Shaping a minibinder against the chemoreceptor glutamine deamidase CheD

A cysteine in a glycine-rich loop is the landmark of this site on the probable CheD from a Cloacimonadota bacterium, the target of an 86-residue helical minibinder. All structures and binding outcomes here were computational estimates, and none was measured.

Target sequence: MLDSYRKKVKIADVVIGESPVILTTYGLGSCVAVMVYDPVAKVGGMNHFLLPHASPAKKNDNQAKFSDTGISMLIEKVEELGARKERLVAKIAGGANMFPSLTKNAIGQKNIDAALKVLKEQGIRVLSSDIGGNWGRSVDFDLSNGMVTVRSYRAGVKEI

Starting binder: MLDMTPEEAEEVYEEREDVYEDFLDDIADGSLSAEKMEFAVVDLLEYVVRGFRGNRRVRRFARRFVRRLRRRGFRELADLVARALR

Modelled complex:
């Protein structure tokens, strides 16, 4: 009964919905979840992307893997479902660096920077975030009210 | 240490298999960028270190990943993943 309104957002995916759907994604490490929401239409969606920029080399790459193409796809899909772009607000979570002593590249931070850049270019205000650090996160996004709940070992359960 | 139940973690790994298979294909055809490589290694290490080290499916996939990395000359990254599996 309660789970009939839950939809899972997999890694490298874009999922959209409308109230009272709850979108859930798990296992955010260096990946970032971008949530967009139209509070009037009560329509929104989530993109769980892995990498900051699409490579031009492969046409058959999944567009949802990348911040630049994934966020664009997310916006298009929520508009098709009835959202108005000028009403969209965003929240973001993830972008950790789980192994700072083992890697030279801060791919989590690059993902954060890319998402913020795309959202700014699209004119979408980021209302809140839970980003960076060195711990994993999972996210619930309640489309009935726009609330994002972040679950993490370090911080427990937090609403943003 | 985990932000999900063991059952959720197993589902998360199953979802990631498709992404990791795409990366294996990219390695094989020479189209894998440095960023994609580092993501794949970091993401796999994250799940191995966070308690999935003993999972047979994860170990089998990681060994395939190590072999592909070595074939393409990414020896240091391959050794890092291999050490994490021990």
């Amino acid at each position: 009964m309660l789970d009939s309104y839950r939809k899972k957002v997999k890694i490298a995916d874009v999922v959209i919905g409308e109230s009272p759907v709850i979108l859930t994604t798990y296992g955010l490490g260096s990946c970032v979840a971008v949530m967009v929401y139209d509070p009037v239409a009560k329509v929104g969606g989530m993109n769980h992307f892995l990498l900051p920029h699409a490579s031009p080399a492969k046409k058959n790459d999944n567009q949802a893997k990348f911040s630049d193409t994934g966020i664009s796809m997310l916006i298009e899909k929520v508009e098709e479902l009835g959202a108005r772009k000028e009403r969209l607000v965003a929240k973001i979570a993830g972008g950790a660096n789980m192994f700072p002593s083992l890697t030279k590249n801060a791919i989590g931070q690059k993902n954060i920077d890319a998402a913020l850049k795309v959202l700014k270019e699209q004119g979408i205000r980021v209302l809140s975030s839970d980003i960076g650090g060195n711990w994993g996160r999972s996210v619930d996004f309640d489309l009935s009210n726009g609330m994002v709940t972040v679950r993490s070992y370090r911080a427990g359960v937090k609403e943003i | 240490m985990l932000d999900m139940t063991p059952e959720e973690a197993e589902e998360v790994y199953e979802e990631r298999e498709d992404v990791y298979e795409d990366f294996l294909d990219d390695i094989a055809d020479g189209s894998l960028s440095a960023e994609k490589m580092e993501f794949a290694v970091v993401d796999l290490l994250e799940y191995v270190v966070r308690g999935f080290r003993g999972n047979r499916r994860v170990r089998r996939f990681a060994r395939r990943f190590v072999r592909r990395l070595r074939r393409r000359g990414f020896r240091e990254l391959a050794d890092l993943v291999a050490r994490a599996l021990r």

At the start, the binder's first helix ran past target K8, K10 and I11. Its second helix set F39 against the cysteine, target C31, and continued toward target M98 and F99.

The first design combined E11Q, E15K, V19L and L80F, and predicted affinity decreased sharply. Binder E11 and E15 had formed salt bridges with target K8, while V19 and L80 had only grazed the target. No reliable pose emerged. Removing both acids and placing a lysine near target lysines plausibly hurt, though the swaps could not be judged separately.

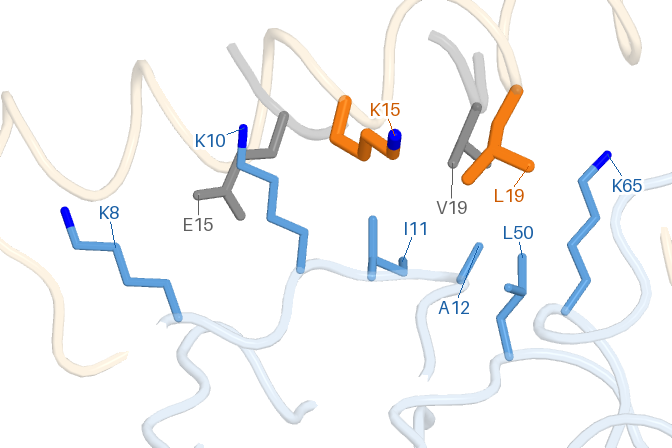
E15K and V19L near target K8, K10, I11 and L50, with old side chains gray, new ones orange and target residues blue. The close-ups each come from a single predicted structure, whose polar contacts are dashed; a bond that most other predictions lack is treated as absent in the text.

With E35L and E46L, the binder underperformed the start in silico. L35 still lay against target P52 and I107 but could not keep the salt bridge to target K110. L46 touched target G27 instead of M98 and F99. Either loss could have mattered, as could the broken bridge between binder D22 and target K65.

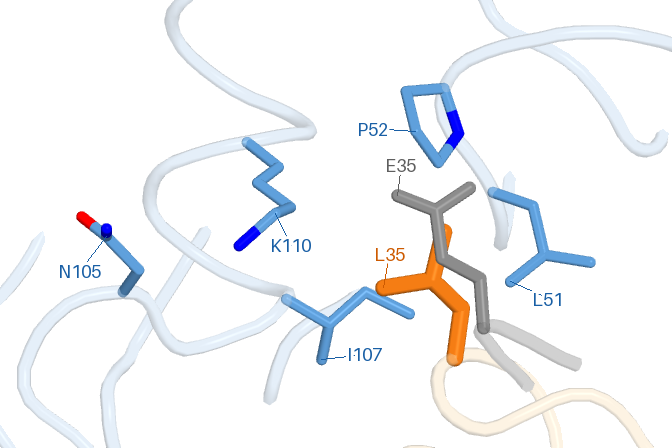
E35L beside target P52, I107 and K110.

E15D, Y47L, F61M and L80A together were superior by the score and became the best design so far. D15 retained the bridge to target K8 and the contact with K10. L47 gave up the tyrosine's contact with target G27, position 61 stayed out of the interface, and A80 settled against target L102, which the leucine had only brushed. A smaller residue may have eased the fit there, but the contacts did not single out a cause.

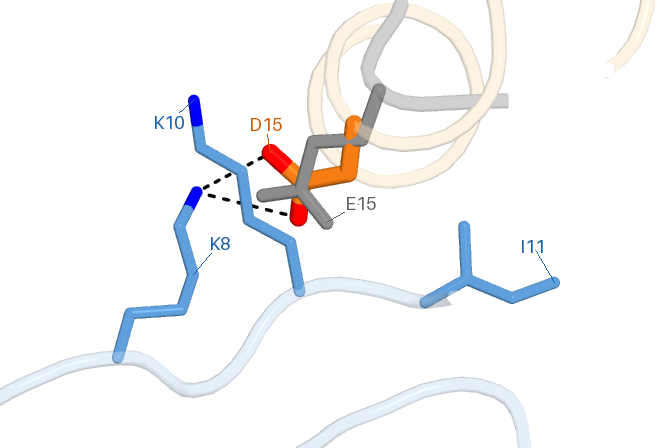
E15D beside target K8, K10 and I11.

Adding E11D and D15Q to that design lowered predicted affinity. D11 still paired with target K8, but neutral Q15 kept only the contact with K10. The bridge from binder K36 to target D61 also went. Weaker charge pairing was one possible explanation.

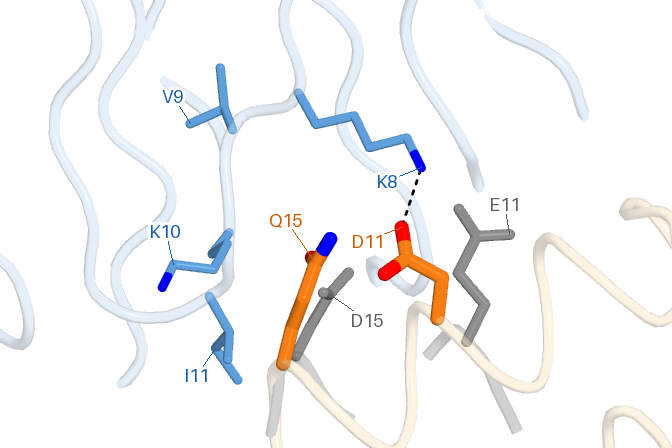
D15Q and E11D near target K8, K10 and I11.

A design with E38A and F39W was inferior by the score. A38 lost the glutamate's contact with target T103. Binder F39 had rested on target C31, L50 and L51, whereas W39 lay against L51, P52 and I107, and binder E35 lost touch with those last two. The larger ring may not have fitted beside the cysteine.

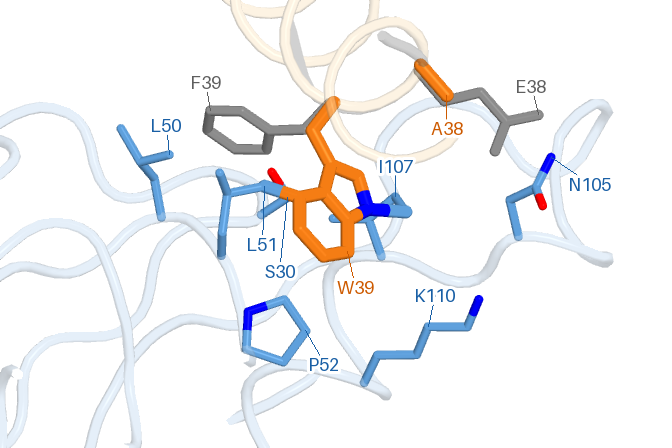
F39W and E38A near target L50, L51, P52, N105 and I107.

Predicted affinity also fell with M1Q, F39Y, R50K and L77F. Y39 kept the phenylalanine's partners, and binder K50 still touched target M98. However, Q1 lost target Y153 and F77 lost target L102. Those missing hydrophobic contacts, or a hydroxyl in nonpolar surroundings at 39, could have been responsible.

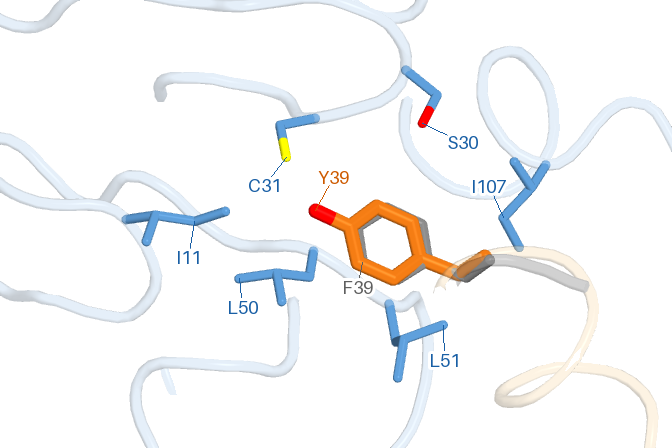
F39Y beside target C31, L50 and L51.

D3Q, E38P and E46A underperformed badly in silico, and the model could not place the binder with confidence. Binder D3 had only skimmed target Y153, but E38 had touched target T103, and E46 had contacted target G29, M98 and F99 while hydrogen bonding to the S30 backbone. Alanine probably could not span that gap, and proline may have distorted the second helix.

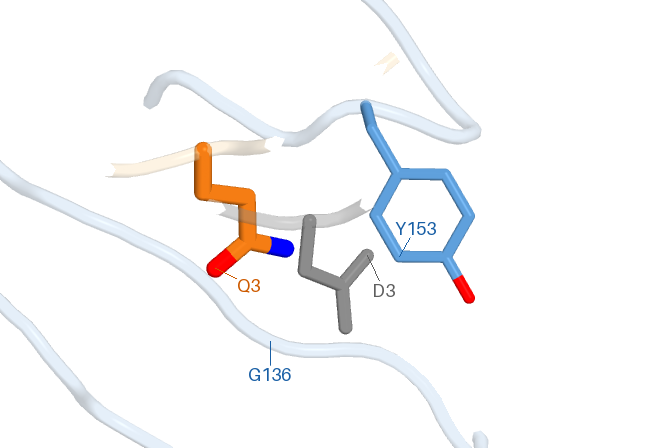
D3Q near target G136 and Y153, with the variant laid onto the earlier design's pose.

M1N with R16N brought a large decrease in predicted affinity. N1 kept only a glancing contact with target Y153. Binder R16 had lain along target I11 and hydrogen bonded to the G27 backbone, whereas the shorter N16 bonded to the I11 backbone instead. Arginine's reach may have helped hold the binder in place, since contacts with target P52 and D61 disappeared too.

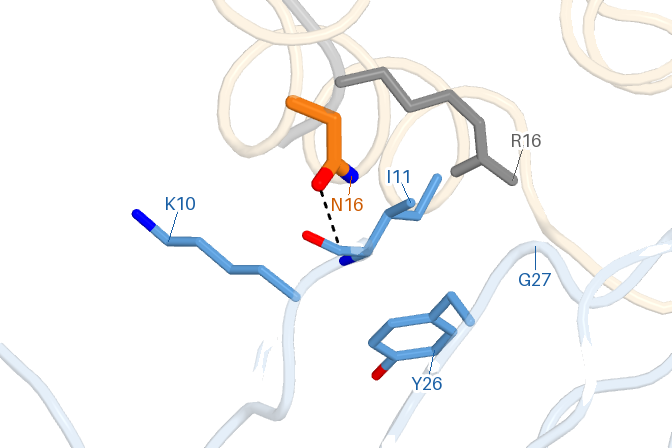
R16N among target I11, Y26 and G27.

The pair E38D and V41A was inferior by the score. D38 formed a hydrogen bond to target T103, where the glutamate had simply rested, and A41 lost a marginal contact with target L102. These small changes did not clearly explain the drop.

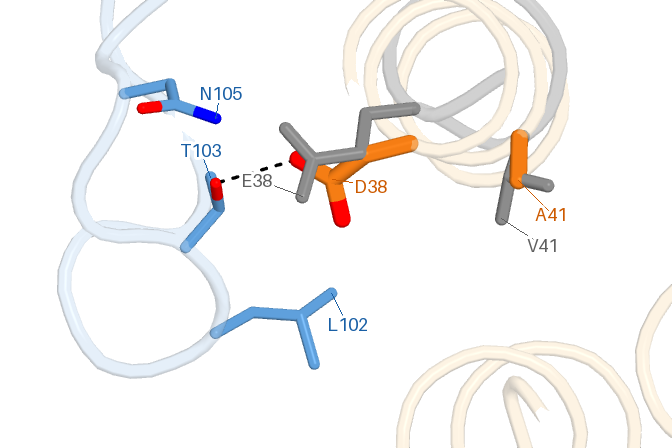
E38D and V41A near target L102, T103 and N105.

E11K, D15Q and E46D underperformed the best design so far in silico. Neither binder K11 nor Q15 could form a salt bridge with target K8, and K11 put a like charge beside it. D46 kept target M98 and F99 but lost G29 and the bond to S30. Repulsion and shorter reach were both plausible costs.

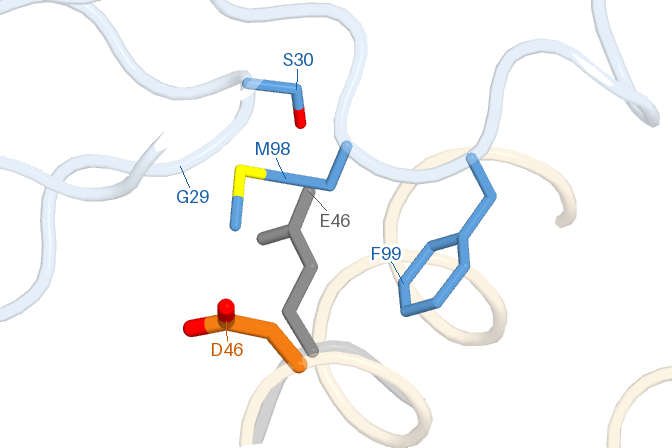
E46D near target G29, S30, M98 and F99.

With L45R, L77W and A80Y, predicted affinity dropped steeply. R45 hardly met target F99, which the leucine had packed against, and binder V49 lost F99 as well. W77 no longer contacted target L102, although Y80 did. Charge and bulk probably disrupted this hydrophobic patch.

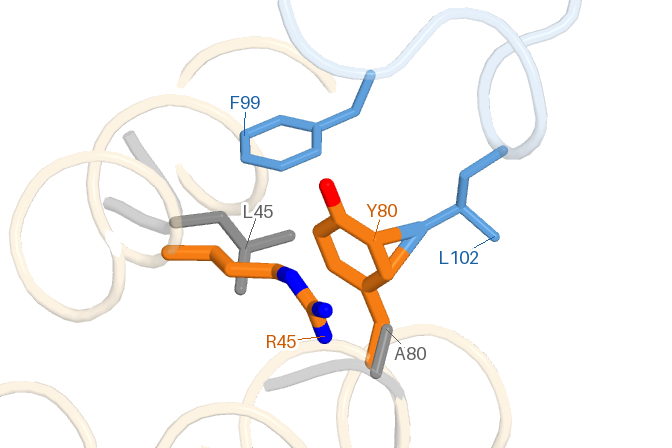
A80Y and L45R beside target F99 and L102.

D18E and E46M outperformed the best design so far in silico and were carried forward. Position 18 made no lasting target contact before or after. M46 lay against target G27 and M98, giving up G29, F99 and the S30 bond. Elsewhere, binder D3 and E38 gained hydrogen bonds to the backbone of target G136 and K104, respectively. Leucine at 46 had reached G27 without M98, so methionine's flexible length may have suited this spot, though neither was tested alone.

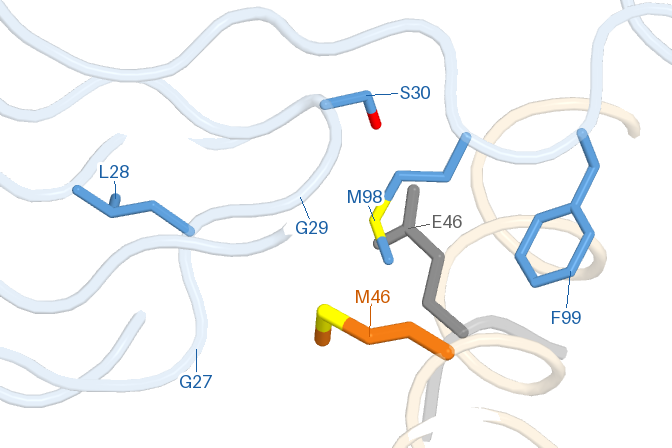
E46M among target G27, S30, M98 and F99.

On that new background, L2Q, D15S and A80L left predicted affinity essentially unchanged and were not kept. Q2 stayed peripheral, L80 contacted target L102 as the alanine had, and binder E38 lost target T103 and K104. S15 traded the bridge to target K8 for a hydrogen bond to the I11 backbone. Apparently neither an acid at 15 nor an alanine at 80 was essential.

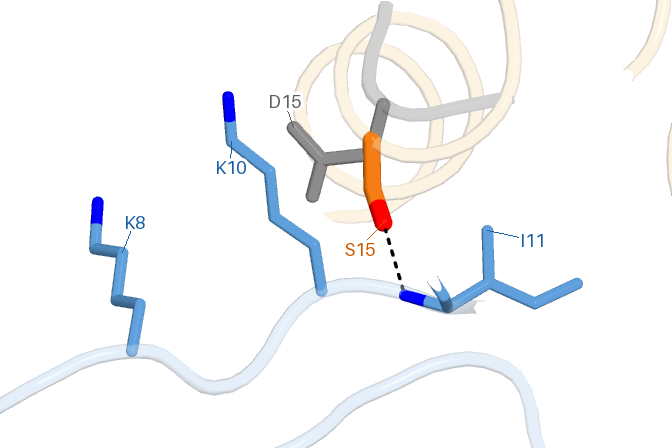
D15S beside target K8, K10 and I11.

D15R with D43I was far inferior by the score and yielded no trustworthy pose. Binder D15 had paired with target K8, while D43 had been in faint contact with target I11 and C31. As with the earlier lysine, a positive charge at 15 was probably repelled by target K8 and K10, though D43I may have contributed.

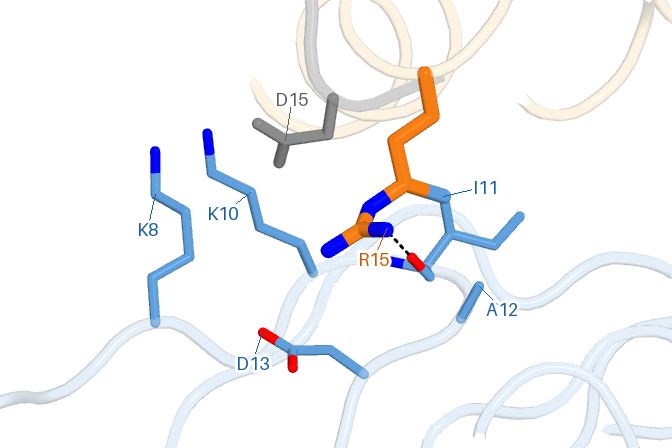
D15R near target K8, K10 and I11.

For V19I, A34E and E35D, predicted affinity increased, and the swaps were kept. The larger I19 packed against target I11, which valine had only grazed. E34 remained at the fringe of target N105, and D35 preserved both the I107 contact and the K110 bridge. Binder E38 gained a backbone hydrogen bond and packing with target I107, while F39 lost target L51 and I107. Better filling at 19 and the resettling of E38 could both have helped.

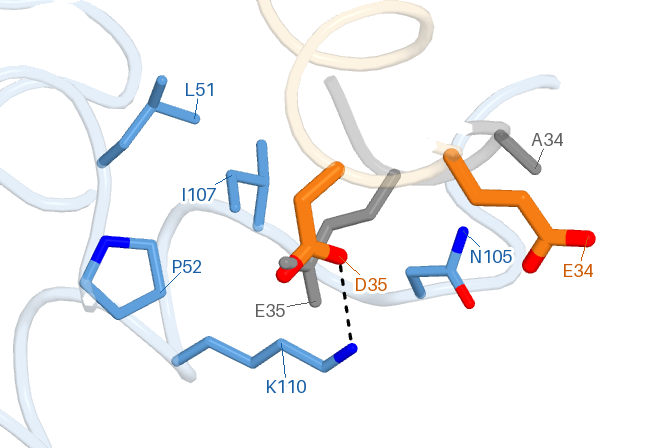
E35D and A34E near target N105, I107 and K110.

That design was the best overall and far outperformed the start in silico, with a confidently modelled interface. It carried E15D, D18E, V19I, A34E, E35D, E46M, Y47L, F61M and L80A.

Final binder: MLDMTPEEAEEVYEDREEIYEDFLDDIADGSLSEDKMEFAVVDLLMLVVRGFRGNRRVRRMARRFVRRLRRRGFRELADAVARALR

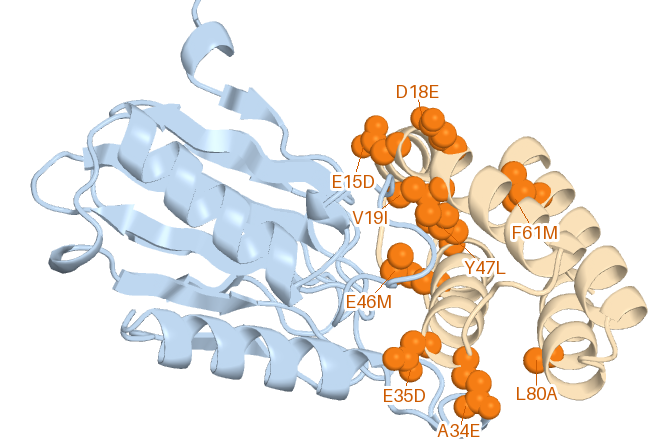
The final complex, with the target pale blue, the binder pale orange and side chains that differ from the start as orange spheres.

Because swaps always came in groups, preferences at single positions remained inferences. On the first helix, the predictions favored acids at binder 11 and 15 facing target K8, with serine tolerated at 15, plus a long R16 reaching the target G27 backbone and I19 against target I11. On the second, they favored an acid at 35 for target K110, E38 bonding to the target backbone from K104 to I107, and F39 on target C31 and L50. Hydrophobic V42, L45 and V49 covered target F99, M46 met target M98, and alanine or leucine at 80 suited target L102.

The predictions argued against positive charge at binder 11, 15 or 45, shorter side chains at 16 or 38, proline in the second helix, and bigger aromatic residues at 39, 77 or 80.